User: The target is a Rieske domain-containing protein from Muribaculaceae.

Target sequence: MKAKFIGTAIALAICGMLNSCETVDDDRIPYNGVYIDLGNLSYWQIYGVHYLGDYNRFIKEDRIPSNFHYNVTAETGFGGVLLVTGIDNTPLAYDLSCPVEIKRNIRVQFNPDTRIATCPVCHSEYDVCEFGGSPISGDAKRHRWGLRPYVVVPAIDGGYKIRQR

Starting minibinder sequence: SGAELARYRRILLAVIKQLKKKVKELKKYKSMPKSLVKFIKKIALANIKQAKKYIKYFPQYKDIKKFIKYADKFVKSVN

Structure prediction before any mutation:
Amino acid sequence: MKAKFIGTAIALAICGMLNSCETVDDDRIPYNGVYIDLGNLSYWQIYGVHYLGDYNRFIKEDRIPSNFHYNVTAETGFGGVLLVTGIDNTPLAYDLSCPVEIKRNIRVQFNPDTRIATCPVCHSEYDVCEFGGSPISGDAKRHRWGLRPYVVVPAIDGGYKIRQR
Amino acid sequence: SGAELARYRRILLAVIKQLKKKVKELKKYKSMPKSLVKFIKKIALANIKQAKKYIKYFPQYKDIKKFIKYADKFVKSVN
């Protein structure tokens, strides 16, 4: 029996036990640039996320959030950016576009009470706070299609920057 | 269901963890700008709201229930 084969079988069993072994395709939403600078602590306090159930949306072409100033370098991805607080109290970000519909204007809707993001068209549900935008129901679940994740990077001035990968 | 209760437990414990942190910060409120106190108080109240929602599924968590009651009274007294 080959050690490589045994190592693979053990790794798969461990991943299954950790509920993170399922292969999710989170790359279906087309790549667009993402850059949102909330690195200033005052900006993060106003536009950031601070508790479980807290969220914000960033959609440059719709000027969302209201009164947020988008400079020329700011980019909000394919359908916009959803910013949420993860269960470990760290900020997490995703493209707003449903990976089933793949349309810039078909955006998942976050429920702060359940902390589930739901597509209004196909009704697929995504876990954005604990399992990285993984599908939990609907067509997305059947195909293992997840939201496109972005990176939320701490800044020196006490806020965060949202960037692609 | 058992899976649903397990999820509620994880949420409750995460919310209590953050609430404890904010309560600790608010004990120093007299040395903070009032805008910062208001901001931290907002976060604490949001956690209290969630904790009250989920604690009702866990009547055996008497210490957590006592902490929620204390935290609610304390945070509301901060100005």
């Amino acid at each position: 029996m080959k050690a490589k084969f045994i190592g693979t079988a053990i790794a798969l069993a461990i991943c299954g036990m950790l509920n993170s072994c399922e292969t999710v395709d989170d790359d279906r939403i087309p790549y667009n640039g993402v850059y949102i600078d909330l690195g200033n602590l005052s900006y993060w306090q106003i536009y950031g996320v601070h508790y479980l159930g807290d969220y914000n949306r960033f959609i440059k072409e719709d000027r969302i959030p209201s009164n947020f100033h988008y400079n020329v370098t700011a980019e909000t991805g394919f359908g916009g950016v959803l910013l949420v607080t993860g269960i470990d109290n760290t900020p997490l970000a995703y493209d707003l576009s449903c990976p089933v519909e793949i349309k810039r204007n078909i955006r998942v809707q976050f429920n702060p009470d359940t902390r589930i993001a739901t597509c209004p068209v196909c009704h697929s549900e995504y876990d954005v706070c604990e399992f990285g935008g993984s599908p939990i129901s609907g067509d997305a679940k059947r195909h293992r299609w997840g939201l496109r994740p972005y990176v939320v990077v701490p800044a020196i001035d006490g806020g965060y920057k949202i960037r692609q990968r | 269901s058992g899976a649903e209760l397990a999820r509620y437990r994880r949420i409750l414990l995460a919310v209590i963890k953050q609430l404890k942190k904010k309560v600790k910060e608010l004990k120093k409120y007299k040395s903070m700008p009032k805008s910062l106190v208001k901001f931290i108080k907002k976060i604490a109240l949001a956690n209290i709201k969630q904790a009250k929602k989920y604690i009702k599924y866990f009547p055996q968590y008497k210490d957590i229930k006592k902490f929620i009651k204390y935290a609610d009274k304390f945070v509301k007294s901060v100005n």

Advisor: Every structure and outcome here is a prediction, with no binding measurements involved.

User: The first candidate changes the binder's phenylalanine 39 to threonine. What happens?

Advisor: Phe39, in helix 2, rests against the target's Gln45 and His50. The candidate ranks about the same, so the starting design remains the current lead. Thr39 only grazes Gln45, but the binder shifts, and new contacts, including a salt bridge from its Arg10 to target Asp88, may compensate.

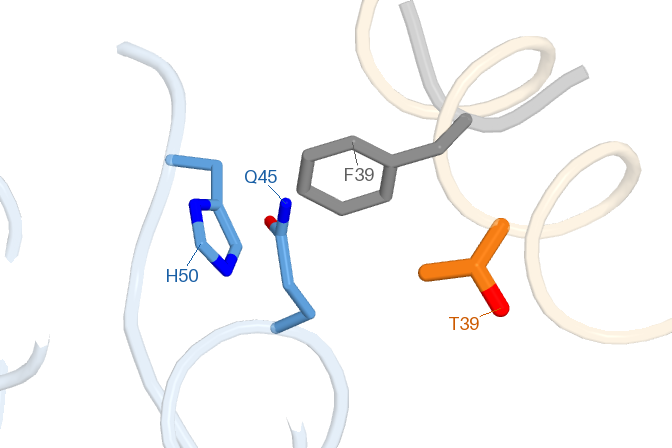
Phenylalanine 39 to threonine beside target Gln45 and His50, with the old side chain gray, the new one orange and target residues blue. Dashes in these pictures mark polar contacts in a single prediction; the description keeps to bonds found in a majority of the models.

User: What about glutamine 50 to leucine?

Advisor: Gln50, in helix 2, hydrogen-bonds to target Arg115. The substitution is predicted to strengthen binding greatly, and this becomes the current lead. Leu50 packs against target Leu52, suggesting that a hydrophobic contact is worth more here than the hydrogen bond.

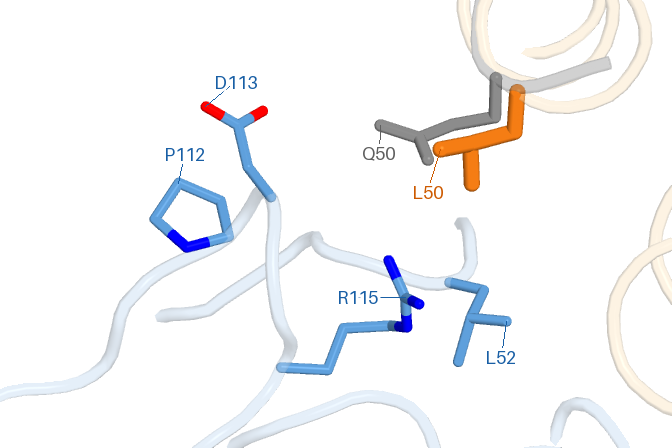
Glutamine 50 to leucine, near target Leu52 and Arg115.

User: And that leucine 50 to histidine?

Advisor: Replacing the side chain that meets target Leu52 is strongly disfavored by the calculation. No reliable binding arrangement emerges, but a polar ring plausibly suits that hydrophobic neighbor poorly.

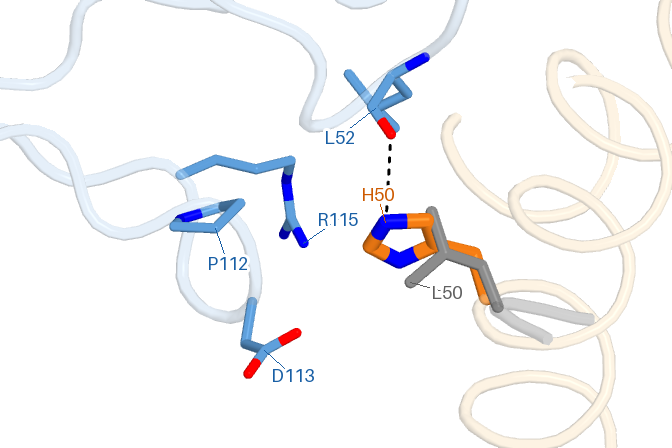
Leucine 50 to histidine, near target Leu52 and Arg115.

User: How does tyrosine 54 to arginine fare?

Advisor: Tyr54, in helix 2, hydrogen-bonds to target Arg115. This candidate ranks worse. Arg54 bonds to the backbone of target Asp113 but brings its positive charge close to Arg115. Repulsion may outweigh the gains, which include a salt bridge from binder Lys53 to Asp113.

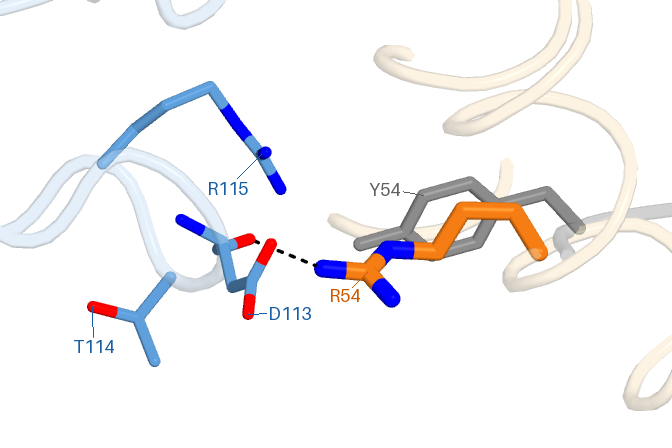
Tyrosine 54 to arginine, with target Asp113, Thr114 and Arg115.

User: What does asparagine 47 to glutamate do?

Advisor: Asn47, in helix 2, only brushes target Tyr51. The modelled interaction gets stronger, so Glu47 joins Leu50 in the current lead. Its own contact remains marginal, but binder Ile11, Ala14 and Gln18 now pack against target Arg115, Ile87 and Asn89, respectively, while Gln18 loses its bond to the backbone of target His50. The benefit may therefore be indirect.

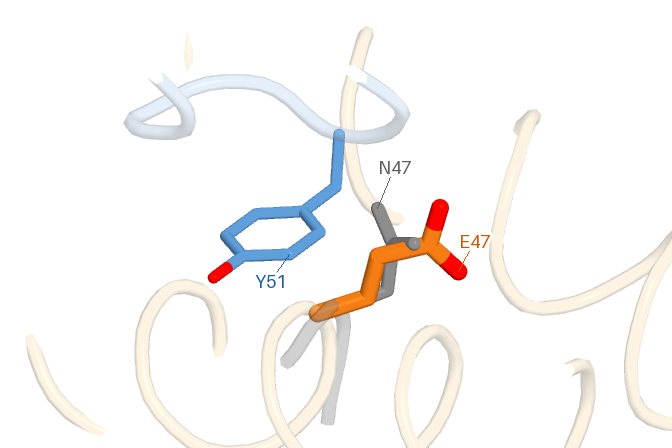
Asparagine 47 to glutamate, beside target Tyr51.

User: Suppose we pair arginine 10 to tyrosine with lysine 53 to histidine?

Advisor: Arg10, in helix 1, forms a salt bridge with target Glu130, and Lys53, in helix 2, bonds to the backbone of target Asp113. The pair ranks far worse and yields no dependable complex. Losing either polar contact could be responsible.

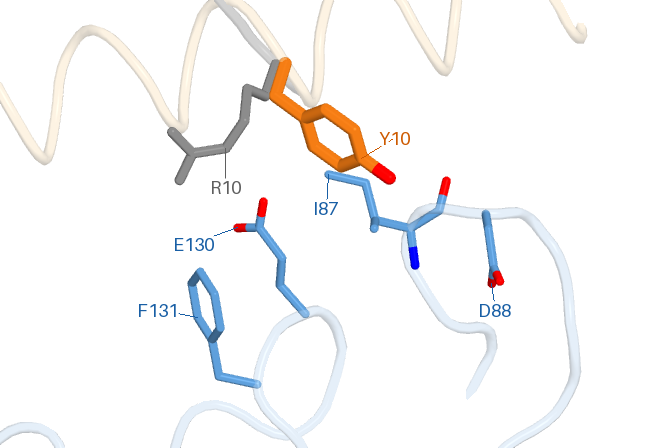
Arginine 10 to tyrosine, overlaid on the earlier pose near target Glu130 and Phe131.

User: What about alanine 46 to proline?

Advisor: Ala46, in helix 2, lies against target Tyr51. The substitution is predicted to impair binding severely, and the binder's placement becomes uncertain. Proline can strain a helix, though no contacts are available to support that explanation.

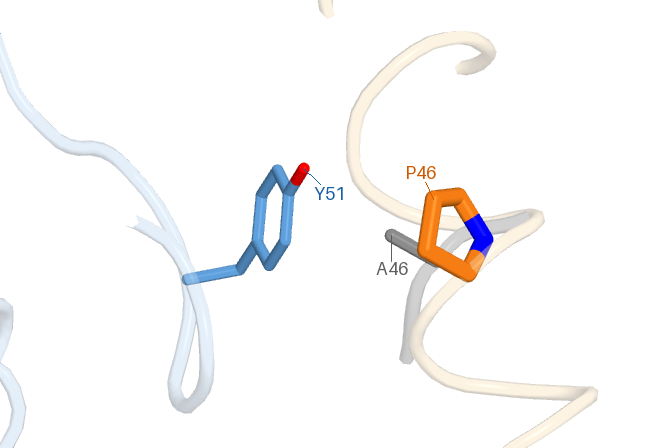
Alanine 46 to proline, overlaid on the earlier pose beside target Tyr51.

User: And phenylalanine 39 to leucine?

Advisor: The ring still sits against target Gln45 and His50 in the current lead. With leucine, the modelled interaction gets much weaker, with no trustworthy pose. A flat ring may fit best, although the starting design tolerates threonine with a shift in pose.

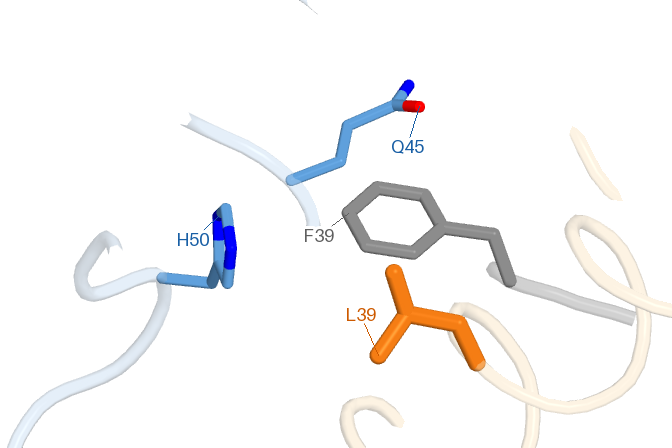
Phenylalanine 39 to leucine, near target Gln45 and His50.

User: What comes of arginine 7 to serine?

Advisor: Arg7, in helix 1, hydrogen-bonds to the backbone of target Thr114, despite the target's positive Arg115 nearby. Serine is heavily disfavored by the calculation. The binder finds no convincing position, perhaps because serine is too short to make that bond.

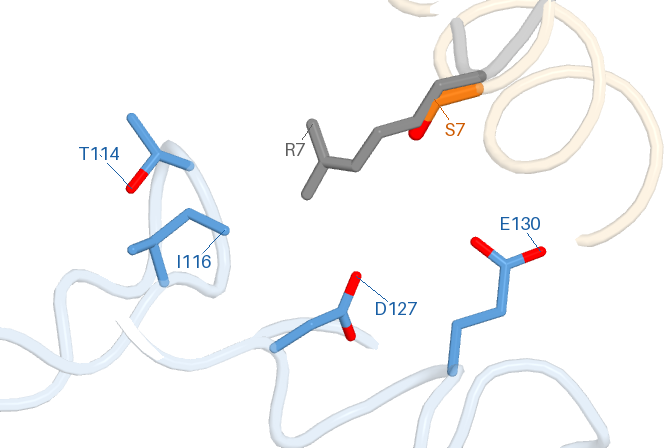
Arginine 7 to serine, overlaid on the earlier pose near target Thr114 and Glu130.

User: How about isoleucine 11 to valine together with alanine 46 to proline?

Advisor: Ile11, in helix 1, leans on target Arg115, and Ala46 on target Tyr51. This candidate ranks far worse. The binder moves, taking Val11 to target His50 and Tyr51 and leaving Pro46 skimming target Asn89. Proline alone is already costly, so valine's share is unclear.

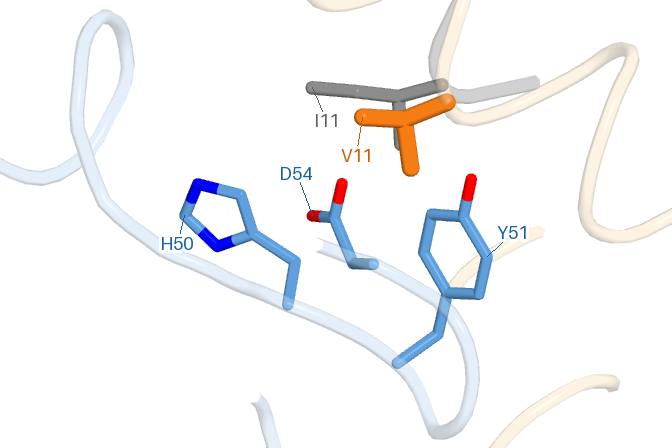
Isoleucine 11 to valine near target His50 and Tyr51, with the old binder overlaid on the new pose.

User: What happens with leucine 50 to phenylalanine?

Advisor: Leu50 packs against target Leu52. Phenylalanine is predicted to weaken binding greatly. The ring instead meets target Tyr51, Gly53, Pro112 and Arg115. Being hydrophobic is apparently not enough, and leucine's particular fit may matter more than broad contact.

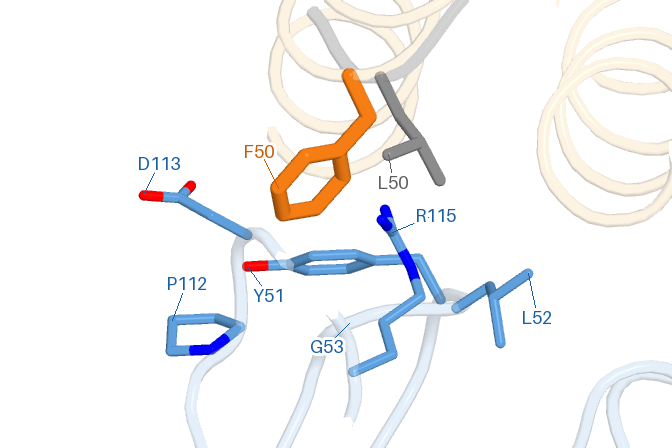
Leucine 50 to phenylalanine, among target Tyr51, Leu52, Gly53, Pro112 and Arg115.

User: And isoleucine 11 to tryptophan with leucine 50 to valine?

Advisor: The old residues touch target Arg115 and Leu52, respectively. The modelled interaction gets far weaker. Trp11 spreads over target Leu52, Ile87 and Arg115, Val50 hardly reaches the target, and binder Arg7 and Lys53 lose their bonds to the target backbone. Tryptophan's bulk, valine's shortness or both could be the cause.

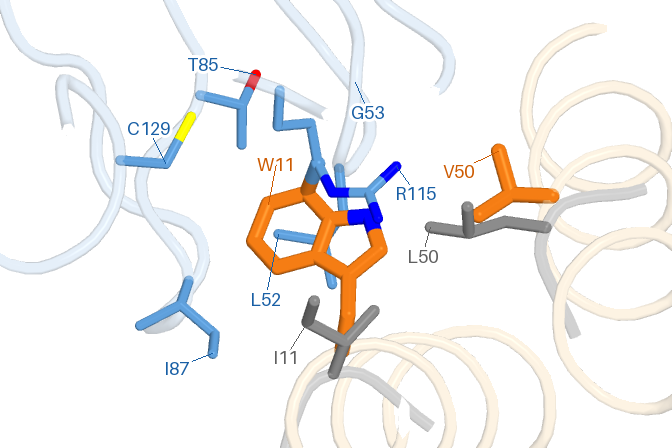
Isoleucine 11 to tryptophan and leucine 50 to valine, near target Leu52, Ile87 and Arg115.

User: What does phenylalanine 39 to tyrosine do?

Advisor: It adds a hydroxyl to the ring that meets target Gln45 and His50. The candidate ranks much worse. Tyr39 keeps that packing and gains a hydrogen bond to His50, so the contacts do not explain the result.

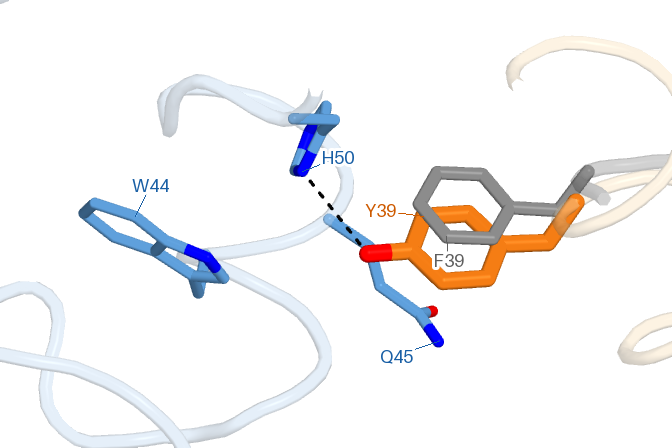
Phenylalanine 39 to tyrosine, with target Trp44, Gln45 and His50.

User: Consider leucine 13 to lysine plus isoleucine 40 to threonine.

Advisor: Neither Leu13, in helix 1, nor Ile40, in helix 2, consistently touches the target. The pair is strongly disfavored by the calculation, and no reliable complex results. More polar side chains might disturb the binder's own packing, but their effects cannot be separated.

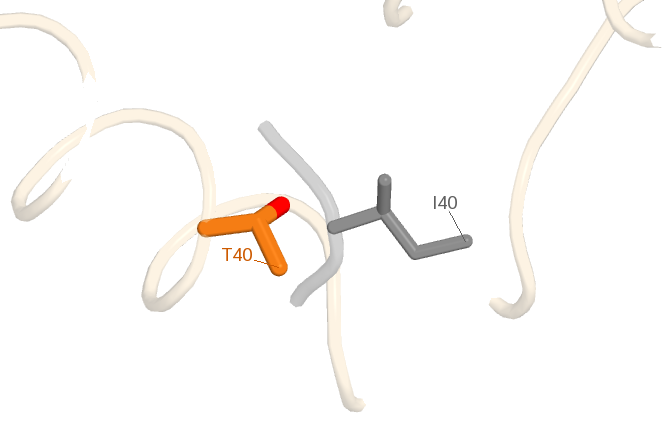
Isoleucine 40 to threonine, overlaid on the earlier pose, with no target residue close enough to draw.

User: How does alanine 14 to leucine fare?

Advisor: Ala14, in helix 1, sits against target Ile87. Leucine is predicted to impair binding sharply. It touches target Ile87 and Asp88, but binder Arg7 loses its bond to target Thr114, and binder Ile11 leaves target Arg115. The added bulk may nudge the helix out of place.

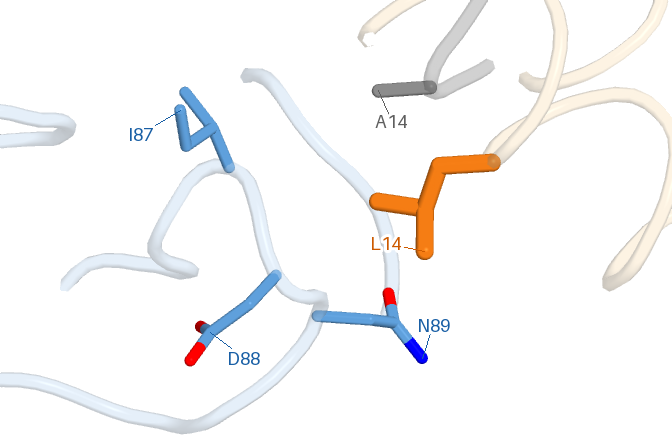
Alanine 14 to leucine, beside target Ile87, Asp88 and Asn89.

User: What about glutamine 18 to serine with tyrosine 54 to glutamate?

Advisor: Gln18, in helix 1, packs against and hydrogen-bonds to target Asn89, and Tyr54 does likewise with target Arg115. Together the substitutions rank far worse, leaving the pose unresolved. Glutamate could in principle attract Arg115, but either smaller side chain may sacrifice useful packing.

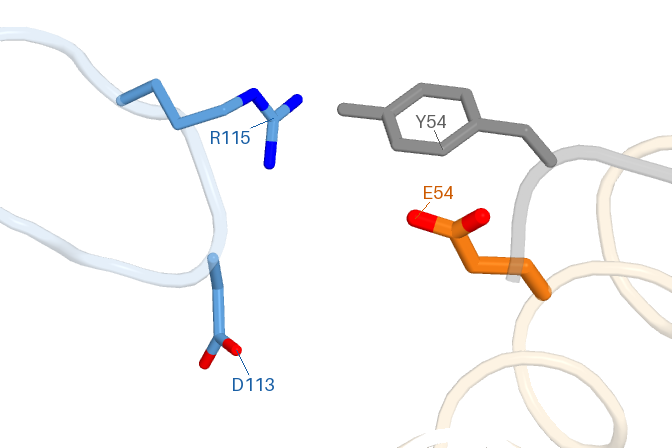
Tyrosine 54 to glutamate, overlaid on the earlier pose near target Asp113 and Arg115.

User: And isoleucine 40 to threonine with alanine 46 to proline?

Advisor: Ile40 has no lasting target contact, while Ala46 meets target Tyr51. The combination is predicted to improve binding, and both substitutions enter the current lead. Thr40 stays off the interface, Pro46 packs against Tyr51, and binder Glu47 now does too. Closer packing around that ring may help, but the contacts do not explain why proline is favored with Thr40 and disfavored without it.

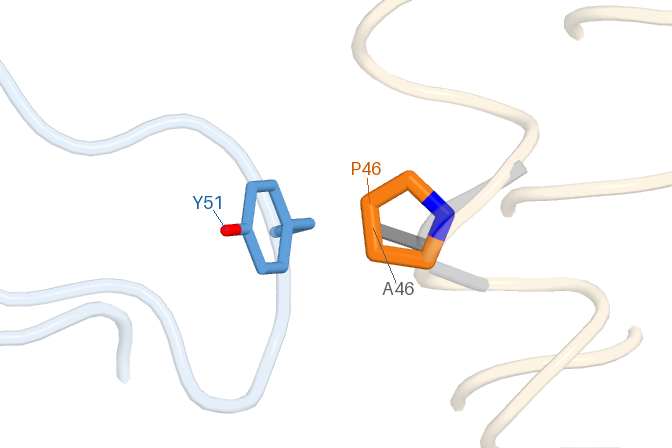
Alanine 46 to proline, beside target Tyr51.

User: What does glutamine 60 to glutamate do?

Advisor: Gln60 lies in a loop, without steady contact with the target. The ranking is essentially unchanged, so the current lead stands. Glu60 does not engage the target either, which probably explains the indifference.

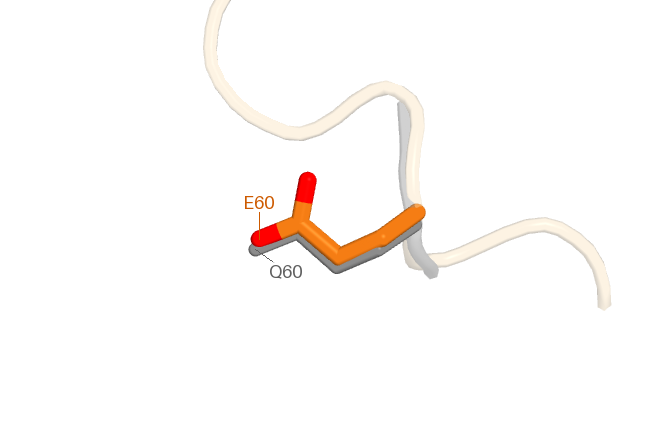
Glutamine 60 to glutamate, with no target residue close enough to draw.

User: Which design ranks best overall?

Advisor: The one carrying glutamine 50 to leucine, asparagine 47 to glutamate, isoleucine 40 to threonine and alanine 46 to proline. It ranks far better than the start, and its interface is confidently predicted.

Final sequence: SGAELARYRRILLAVIKQLKKKVKELKKYKSMPKSLVKFTKKIALPEIKLAKKYIKYFPQYKDIKKFIKYADKFVKSVN

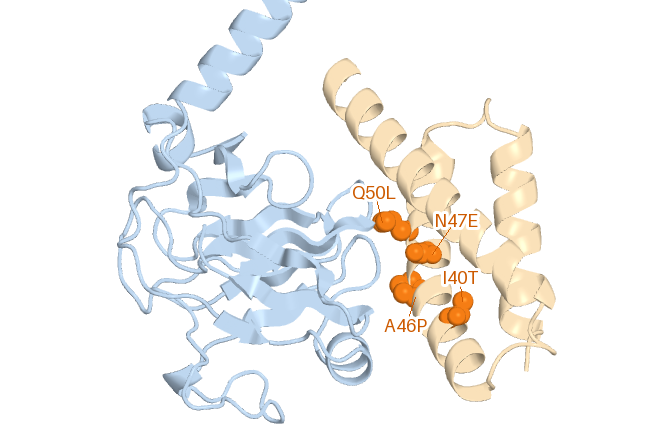
The final complex, with the target pale blue, the binder pale orange and side chains that differ from the start as orange spheres.

User: So what does this target want from a binder?

Advisor: Most clearly, the predictions favor leucine at binder position 50, against target Leu52, over glutamine, histidine or phenylalanine. Along the same helix, they favor Phe39 against target Gln45 and His50, with binder Ile43, Pro46 and Glu47 gathered around target Tyr51. Proline is favored only alongside Thr40, and Ile43 is never varied. Binder Lys53 and Tyr54 supply hydrogen bonds to the target's Asp113 backbone and Arg115, respectively.

On helix 1, the predictions favor the long Arg7 reaching the backbone of target Thr114 and the small Ala14 against target Ile87. Binder Arg10 and Gln18 provide polar partners for target Glu130 and Asn89, although they, like Lys53, are changed only in paired substitutions.

The calculations argue against extra bulk at binder position 14, leucine or tyrosine at 39, and arginine at 54 beside target Arg115. Added contacts alone are a poor guide, since several larger side chains touch more of the target yet rank far worse.